Interface mutations in a minibinder against a MarR-family regulator

The target is a DNA-binding transcriptional regulator of the MarR family from Carnobacteriaceae, and the sequence used may represent a single domain of the protein.

Target sequence: MREFQDYVCFSLQAANHQVKKSIAAKMTEISDDQNNMMQSRIIGFIHSRQDKDIFQKDIEELLKIRRSTATGMLNTLEKKGLLERQPVSHDARLKKLVITPKGIEFSKKAVECIQSVERKVRSGLSEEELETFFNVLSKIRKNIEDME

The site is mostly helical. It includes a nonpolar surface formed by the target's Ile23, Met27, Met37, Ala110, Val111 and Ile114, and a more polar stretch from Ser40 to Asp51 that contains Arg41, His47 and Arg49. The binder is a helical protein of 69 residues.

Starting binder sequence: SILKFFKFYFGSEFKEIKKKVKKKESSGDKEIAEKILRLALLLLFNVYFDGDEKEIDEAAKELKEFAKQ

The predicted pose of the binder on its target:
Amino acid sequence: MREFQDYVCFSLQAANHQVKKSIAAKMTEISDDQNNMMQSRIIGFIHSRQDKDIFQKDIEELLKIRRSTATGMLNTLEKKGLLERQPVSHDARLKKLVITPKGIEFSKKAVECIQSVERKVRSGLSEEELETFFNVLSKIRKNIEDME
Amino acid sequence: SILKFFKFYFGSEFKEIKKKVKKKESSGDKEIAEKILRLALLLLFNVYFDGDEKEIDEAAKELKEFAKQ
Repeated sequence: MREFQDYVCFSLQAANHQVKKSIAAKMTEISDDQNNMMQSRIIGFIHSRQDKDIFQKDIEELLKIRRSTATGMLNTLEKKGLLERQPVSHDARLKKLVITPKGIEFSKKAVECIQSVERKVRSGLSEEELETFFNVLSKIRKNIEDME
Repeated sequence: SILKFFKFYFGSEFKEIKKKVKKKESSGDKEIAEKILRLALLLLFNVYFDGDEKEIDEAAKELKEFAKQ
């Protein structure tokens, strides 16, 4: 019988837990707002769709957050200058969400945060070790897929 | 590098997506290449910043559908 420390799934969960904590700590360097991760997802969503009109209801529906939560977050992001609310053509009551240059810069810093943690994770690992690791992960995912 | 990261989310379809991204970059269509990058970064943000399953799946689906065009 395998020792618990030899369980593949336990090791994956433990490593993921440490990585998530490191990302959270690193994000506080960019923004001390406790909602900084959700803010990054909102900014990324709007940024990815800047060729379309995006409204608060789209944020509520996609991110599964309550109206009051979305209102508070969007107000905070607008106050920080990361996004703006703009009227659409013939209905001044309807406001679309538009990312600002400062919002784009925030998004770049969030990417840098991810890359910083990635560099630390890869520290001391050879290219051969990394190639083997990704190959093993692919096999694990295939095994789980085949259970269905 | 970022395309390698998405290999795990697209599985068998990754090769087709990779080809389409490279083709659009080679054609010099900078606007399309930038859109693909922004969609890829959205997926990255959802994976790293506590996105739920729906957020991750929708970001991956949007990238996949855009790359098919």

All structures and binding outcomes described here are computational predictions, and none has been measured. Each variant is made from the running best, initially the starting design, and compared with it.

L44W is predicted to impair binding. The binder's Leu44, in helix 3, rests against the target's Ile114, whereas the tryptophan variant cannot be placed on the target with confidence. The indole ring is probably too bulky for a space that suits leucine.

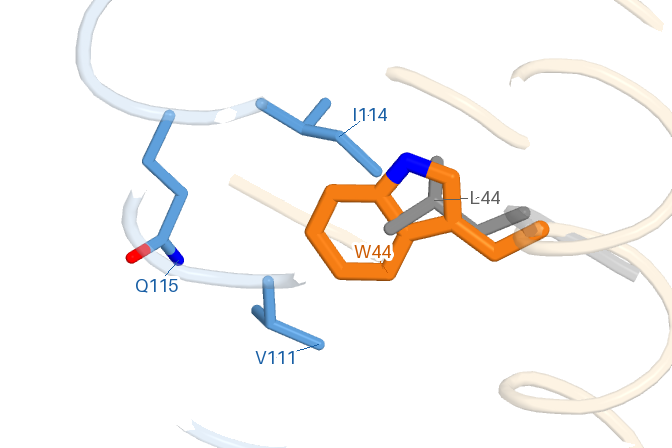
L44W beside target Val111, Ile114 and Gln115, with the old side chain in gray, the new one in orange and target residues in blue. Throughout, dashed lines are the polar contacts of just the one model drawn; a bond that most other predictions lack is treated as absent in the text.

With E58L/E62L, predicted affinity falls. Both positions lie in binder helix 4, where Glu58 has no persistent contact with the target and Glu62 forms a salt bridge with the target's Arg49. The variant has no reliable binding pose. Leucine cannot pair with arginine, so loss of the bridge is a plausible cause, although the mutations are not tested separately.

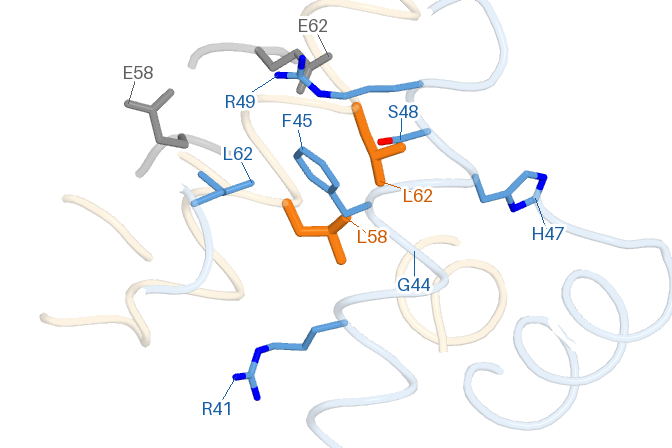
E58L/E62L overlaid on the earlier design's pose, near target Phe45, Ser48, Arg49 and Leu62.

The F49H/E62M variant is expected to be a weaker binder. The binder's Phe49, in the loop after helix 3, lies against the target's Ile23, Met27, Met37, Ser40, Ala110 and Ile114, and its backbone hydrogen-bonds to target Arg41. Histidine brings a smaller, polar ring to this largely nonpolar pocket, while methionine removes the charge that pairs with target Arg49. Either could explain why the modelled complex becomes uncertain.

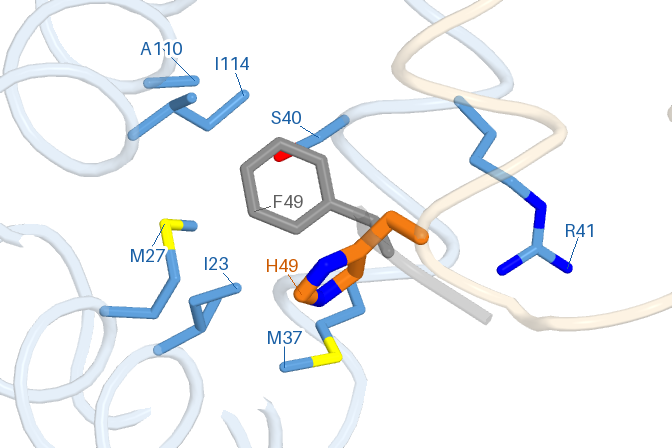
F49H superimposed on the earlier design's pose, among target Ile23, Met27, Met37 and Ile114.

F49L on its own is predicted to impair binding, and it yields no dependable pose. Leucine keeps the nonpolar character of the binder's Phe49 but is smaller and lacks its flat ring. Hydrophobicity alone therefore seems insufficient, and the pocket probably needs a side chain that reaches across it as phenylalanine does.

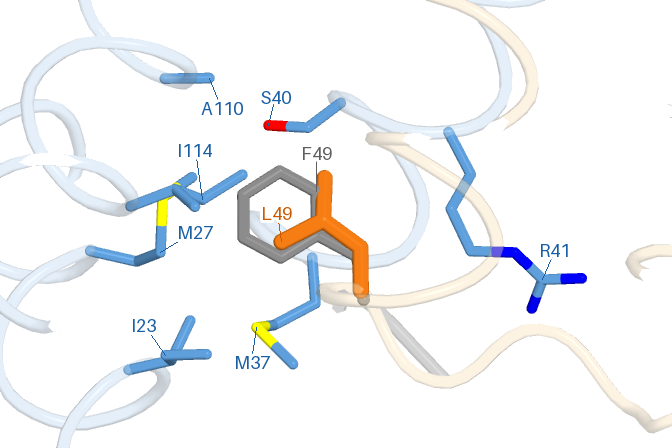
F49L with target Ile23, Met27, Met37, Ala110 and Ile114.

Predicted affinity drops with N46Y/E55L. The binder's Asn46, in helix 3, only grazes the target's Arg41, while Glu55, in helix 4, forms a salt bridge with that arginine. The variant puts a large ring near the arginine and removes its acidic partner, and its placement on the target is unresolved.

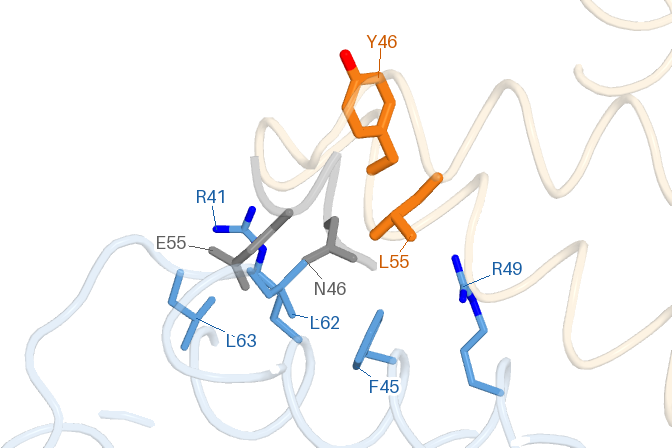
N46Y/E55L near target Arg41, Phe45 and Leu62.

E55L alone is also expected to weaken binding, again without a trustworthy pose. The loss of the binder's Glu55 is thus enough to impair the design, most likely because target Arg41 is left facing a hydrocarbon side chain in place of a carboxylate. The effect of N46Y by itself remains unknown.

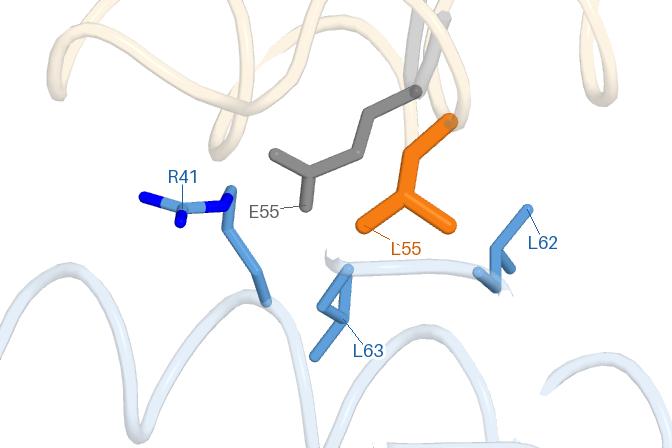
E55L overlaid on the earlier design's pose, with target Arg41, Leu62 and Leu63.

F45Y/E62R lowers predicted affinity. The binder's Phe45, in helix 3, fits among the target's Ser40, Gly44, Ser107, Ala110, Val111 and Ile114. Tyrosine adds a hydroxyl that may have no room there, and arginine at binder position 62 would repel its former partner, target Arg49. No convincing complex is obtained, and the two effects cannot be separated.

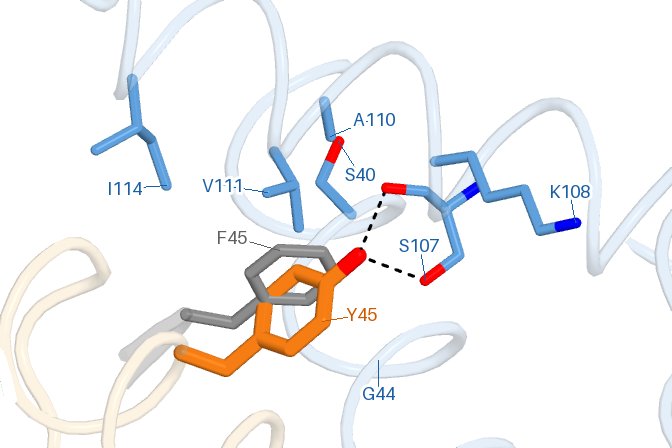
F45Y among target Ser40, Gly44, Ser107, Ala110, Val111 and Ile114.

F8N/L42Y is predicted to improve binding and becomes the running best. In binder helix 1, Phe8 contacts the target's Phe134, Leu137 and Arg141, with a backbone hydrogen bond to the arginine; Asn8 retains only the contact with Phe134. In helix 3, Tyr42 lies against target Gly44 and Phe45 as leucine did, but no longer touches Ser48. The binder's Asp50 also gains contact with target Met37. A broad ring may cover the surface over a glycine better than leucine does, although the contacts do not show which mutation is responsible.

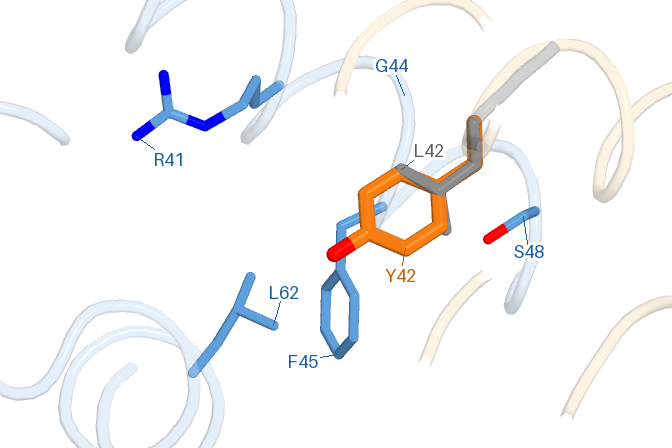
L42Y beside target Arg41, Gly44, Phe45 and Ser48.

F45N/E62D causes a large fall in predicted affinity and leaves the binding pose undetermined. Asparagine at binder position 45 replaces a well-enclosed ring with a small polar group, probably leaving a cavity next to target Ala110, Val111 and Ile114. Aspartate at position 62 keeps the negative charge but is shorter, and may not reach target Arg49.

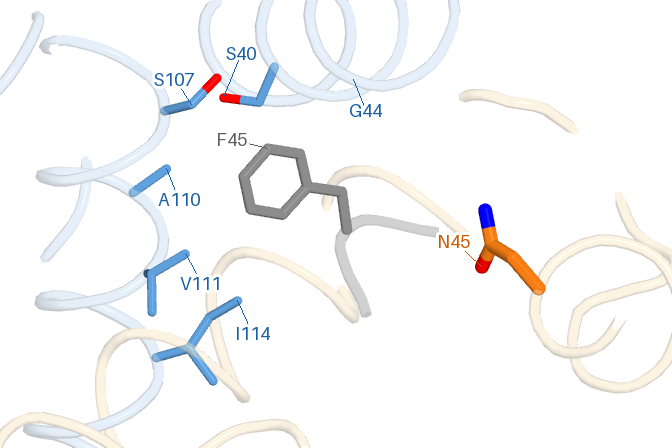
F45N superimposed on the earlier design's pose, with target Ser40, Gly44, Ala110, Val111 and Ile114.

The E34D variant is expected to be a stronger binder, and the mutation is carried forward. Neither glutamate nor aspartate at this position in binder helix 3 makes lasting contact with the target. Elsewhere, the backbone of the binder's Asn8 gains a hydrogen bond to target Arg141. Any effect is presumably indirect, as the local contacts do not explain it.

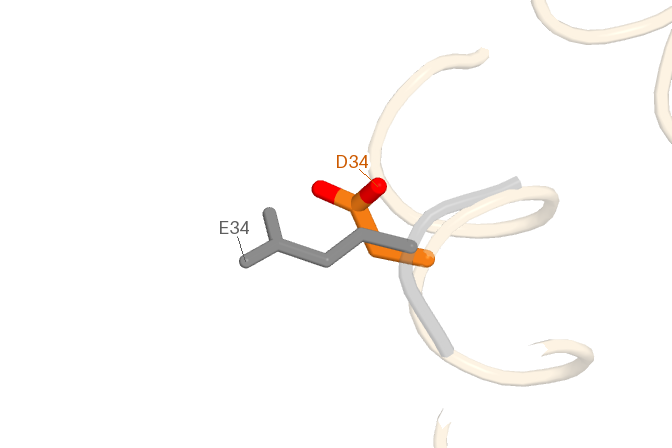
E34D, with no target residue close enough to be drawn.

F45Y/Y48I is predicted to impair binding severely. The binder's Tyr48, in helix 3, leans on the target's Ile23 and Ile114 and, in the running best, hydrogen-bonds to target Glu118. Isoleucine has neither the reach nor the hydroxyl for this role, and tyrosine at position 45 may again crowd its pocket. With these neighboring aromatic residues altered together, no credible pose emerges.

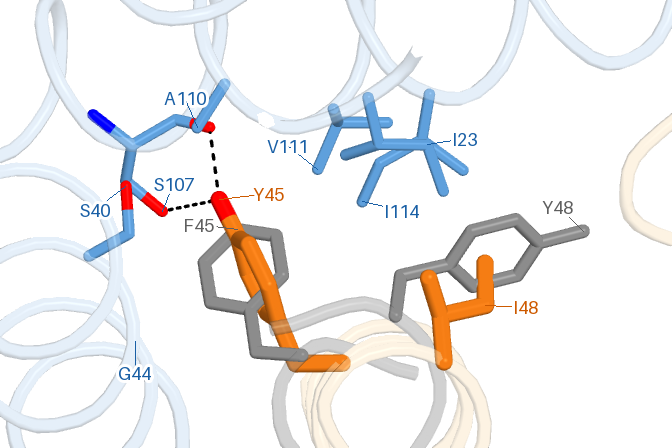
F45Y/Y48I near target Ile23, Ser40, Gly44, Val111 and Ile114.

Predicted affinity falls with L41Y. In the running best, Leu41 of binder helix 3 only brushes the target's His47, Ser107 and Val111. Tyrosine makes fuller contact with Val111, but the interface shifts. The binder's Phe45 and Phe49 come against target Arg41 and its Asn46 hydrogen-bonds to that residue, while backbone hydrogen bonds are lost from binder Asn8 and Tyr9 to target Arg141 and from Phe49 to Arg41. The large ring may be accommodated only at a cost to contacts elsewhere.

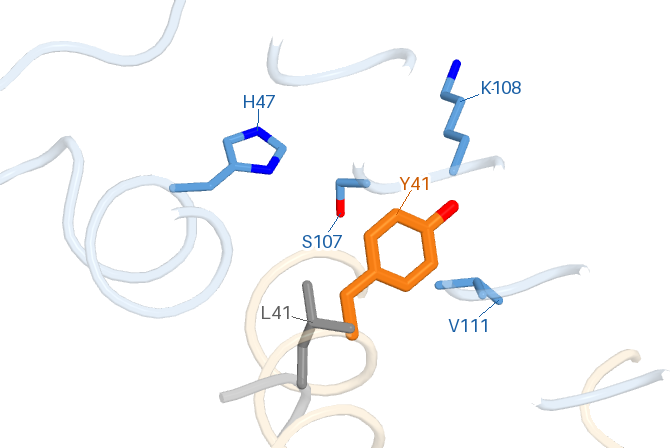
L41Y beside target His47, Ser107, Lys108 and Val111.

L3I is expected to give a weaker binder. Position 3, in binder helix 1, does not consistently touch the target with either side chain, so the contacts offer no explanation. One possibility is that the β-branched isoleucine suits the helix less well.

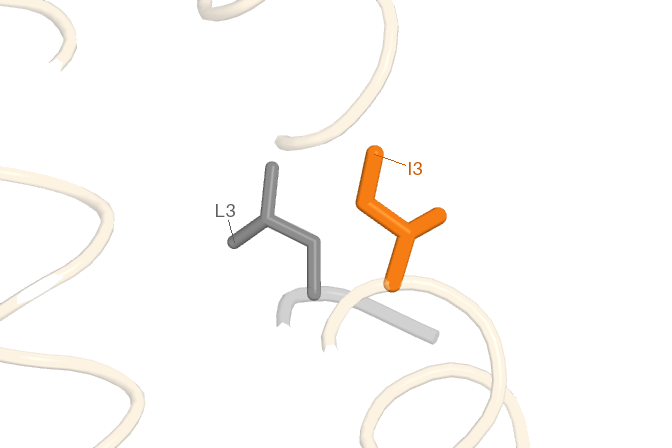
L3I, with no target residue near enough to appear.

With K4E/D50G, predicted affinity rises, and both mutations enter the running best. Position 4, in binder helix 1, has no stable target contact before or after. In the binder's loop, Asp50 touches target Met37 and hydrogen-bonds through its backbone to target Arg41, whereas Gly50 only skims the arginine. Binder Phe45 and Phe49 now lie against Arg41 and Asn46 hydrogen-bonds to it, although Phe49 loses its backbone bond. Glycine may let the loop settle around the arginine. However, similar changes around Arg41 accompany L41Y, so they are not sufficient for a gain, and K4E may contribute.

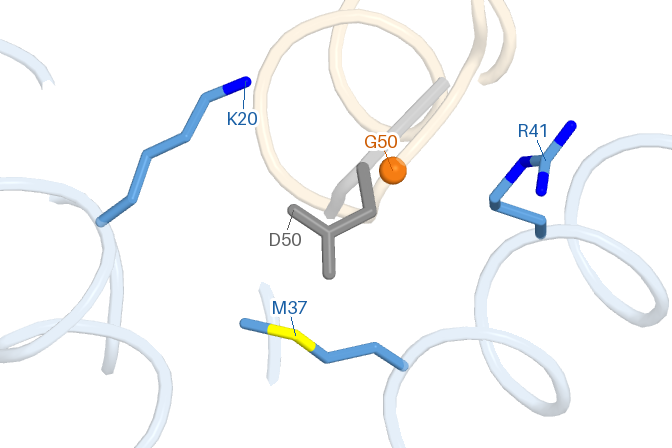
D50G with target Lys20, Met37 and Arg41.

K54E leaves predicted affinity essentially unchanged and is not retained. The binder's Lys54, in helix 4, has no regular partner on the target, and glutamate forms a salt bridge with target Lys64. This pair is probably exposed to water, where attraction between charges does little more than offset their partial desolvation.

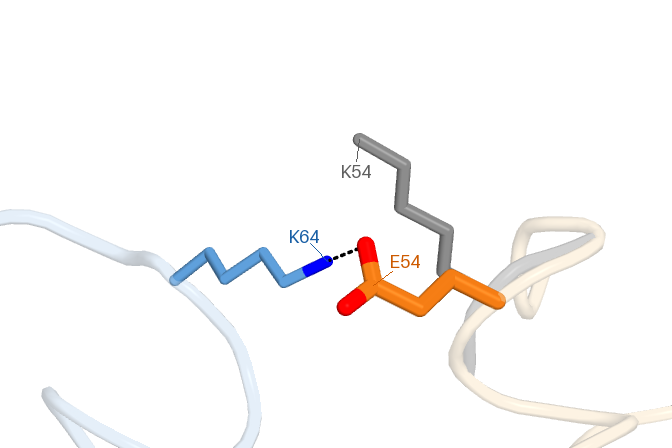
K54E and target Lys64.

L41E/V47I is predicted to improve binding and is adopted as the running best. Where the binder's Leu41 made only glancing contacts, Glu41 hydrogen-bonds to the target's His47 and Ser107 and rests against Val111. Glutamate appears to suit this mixed surface, offering methylene groups to the valine and a carboxylate to the polar residues. Also in helix 3, Val47 lightly touches target Lys20, while Ile47 has no sustained contact. Binder Leu39 gains contact with target Ser48, and binder Phe45 with target Gly44. The new hydrogen bonds are the likeliest explanation, but L41E is not tested alone.

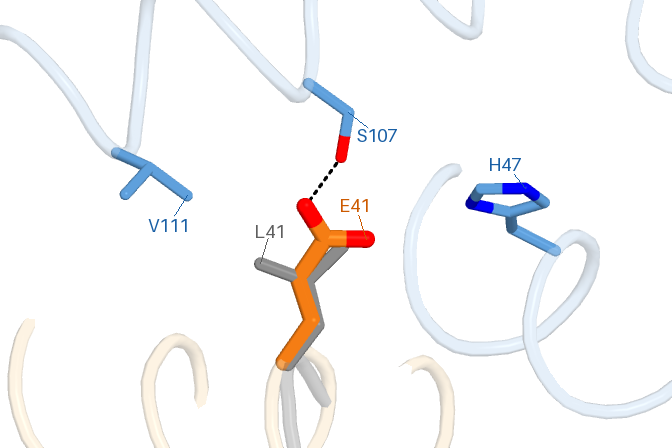
L41E with target His47, Ser107 and Val111.

The F45P/F49Y variant is expected to be a much weaker binder, and its position on the target cannot be established. Proline removes the binder ring that lies between target Gly44 and Ala110, and is likely to distort helix 3. Tyrosine at binder position 49 brings a hydroxyl into the pocket lined by target Met27, Met37 and Ile114. Either change could be damaging.

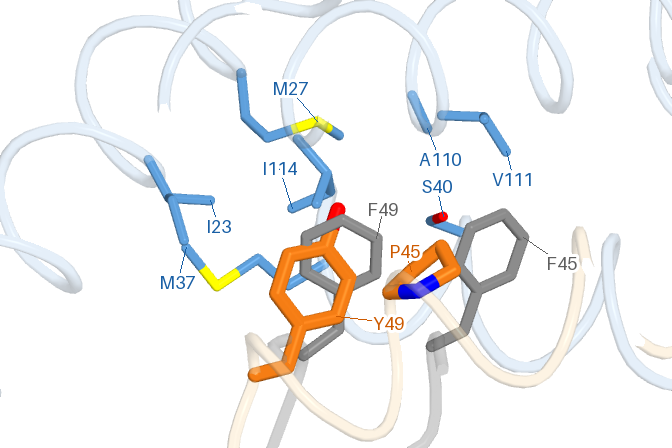
F45P/F49Y among target Ile23, Met27, Met37, Ala110, Val111 and Ile114.

The best design overall carries K4E/F8N/E34D/L41E/L42Y/V47I/D50G. It is predicted to bind far better than the starting design, and its interface is modelled with confidence.

Final binder sequence: SILEFFKNYFGSEFKEIKKKVKKKESSGDKEIADKILRLAEYLLFNIYFGGDEKEIDEAAKELKEFAKQ

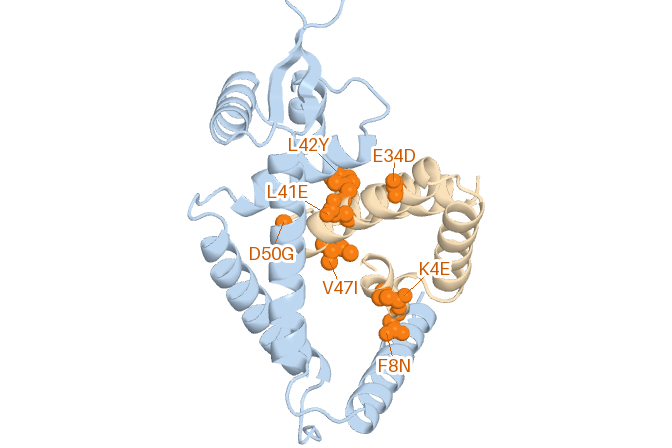
The final complex, with the target in pale blue, the binder in pale orange and side chains that differ from the start as orange spheres.

For this target, the predictions favor a nonpolar core supplied by binder helix 3 and the following loop. Phenylalanine is preferred at position 49, against target Met27, Met37, Ala110 and Ile114, and is best kept at position 45, between target Gly44 and Ala110, although that position is only ever mutated alongside another. Leu44 and Tyr48 of the binder complete the core around target Ile114, and Tyr42 covers target Gly44 and Phe45. Binder helix 1 adds Phe5 against target Ile114 and Gln115, and a backbone hydrogen bond from Asn8 to target Arg141.

Around this core, the predictions favor acidic side chains with specific partners: binder Glu55 for target Arg41, Glu41 for target His47 and Ser107, and, on less direct evidence, Glu62 for target Arg49. The binder's Asn46 also engages Arg41, with glycine accepted nearby at position 50. Binder Lys35 and Arg38, which are not varied, hydrogen-bond to the target backbone at Ser48 and His47, and Lys35 pairs with target Asp51. The changes to avoid are large rings at binder positions 41 and 44, smaller or more polar replacements for the core phenylalanines, and loss of the glutamates that face the target's arginines.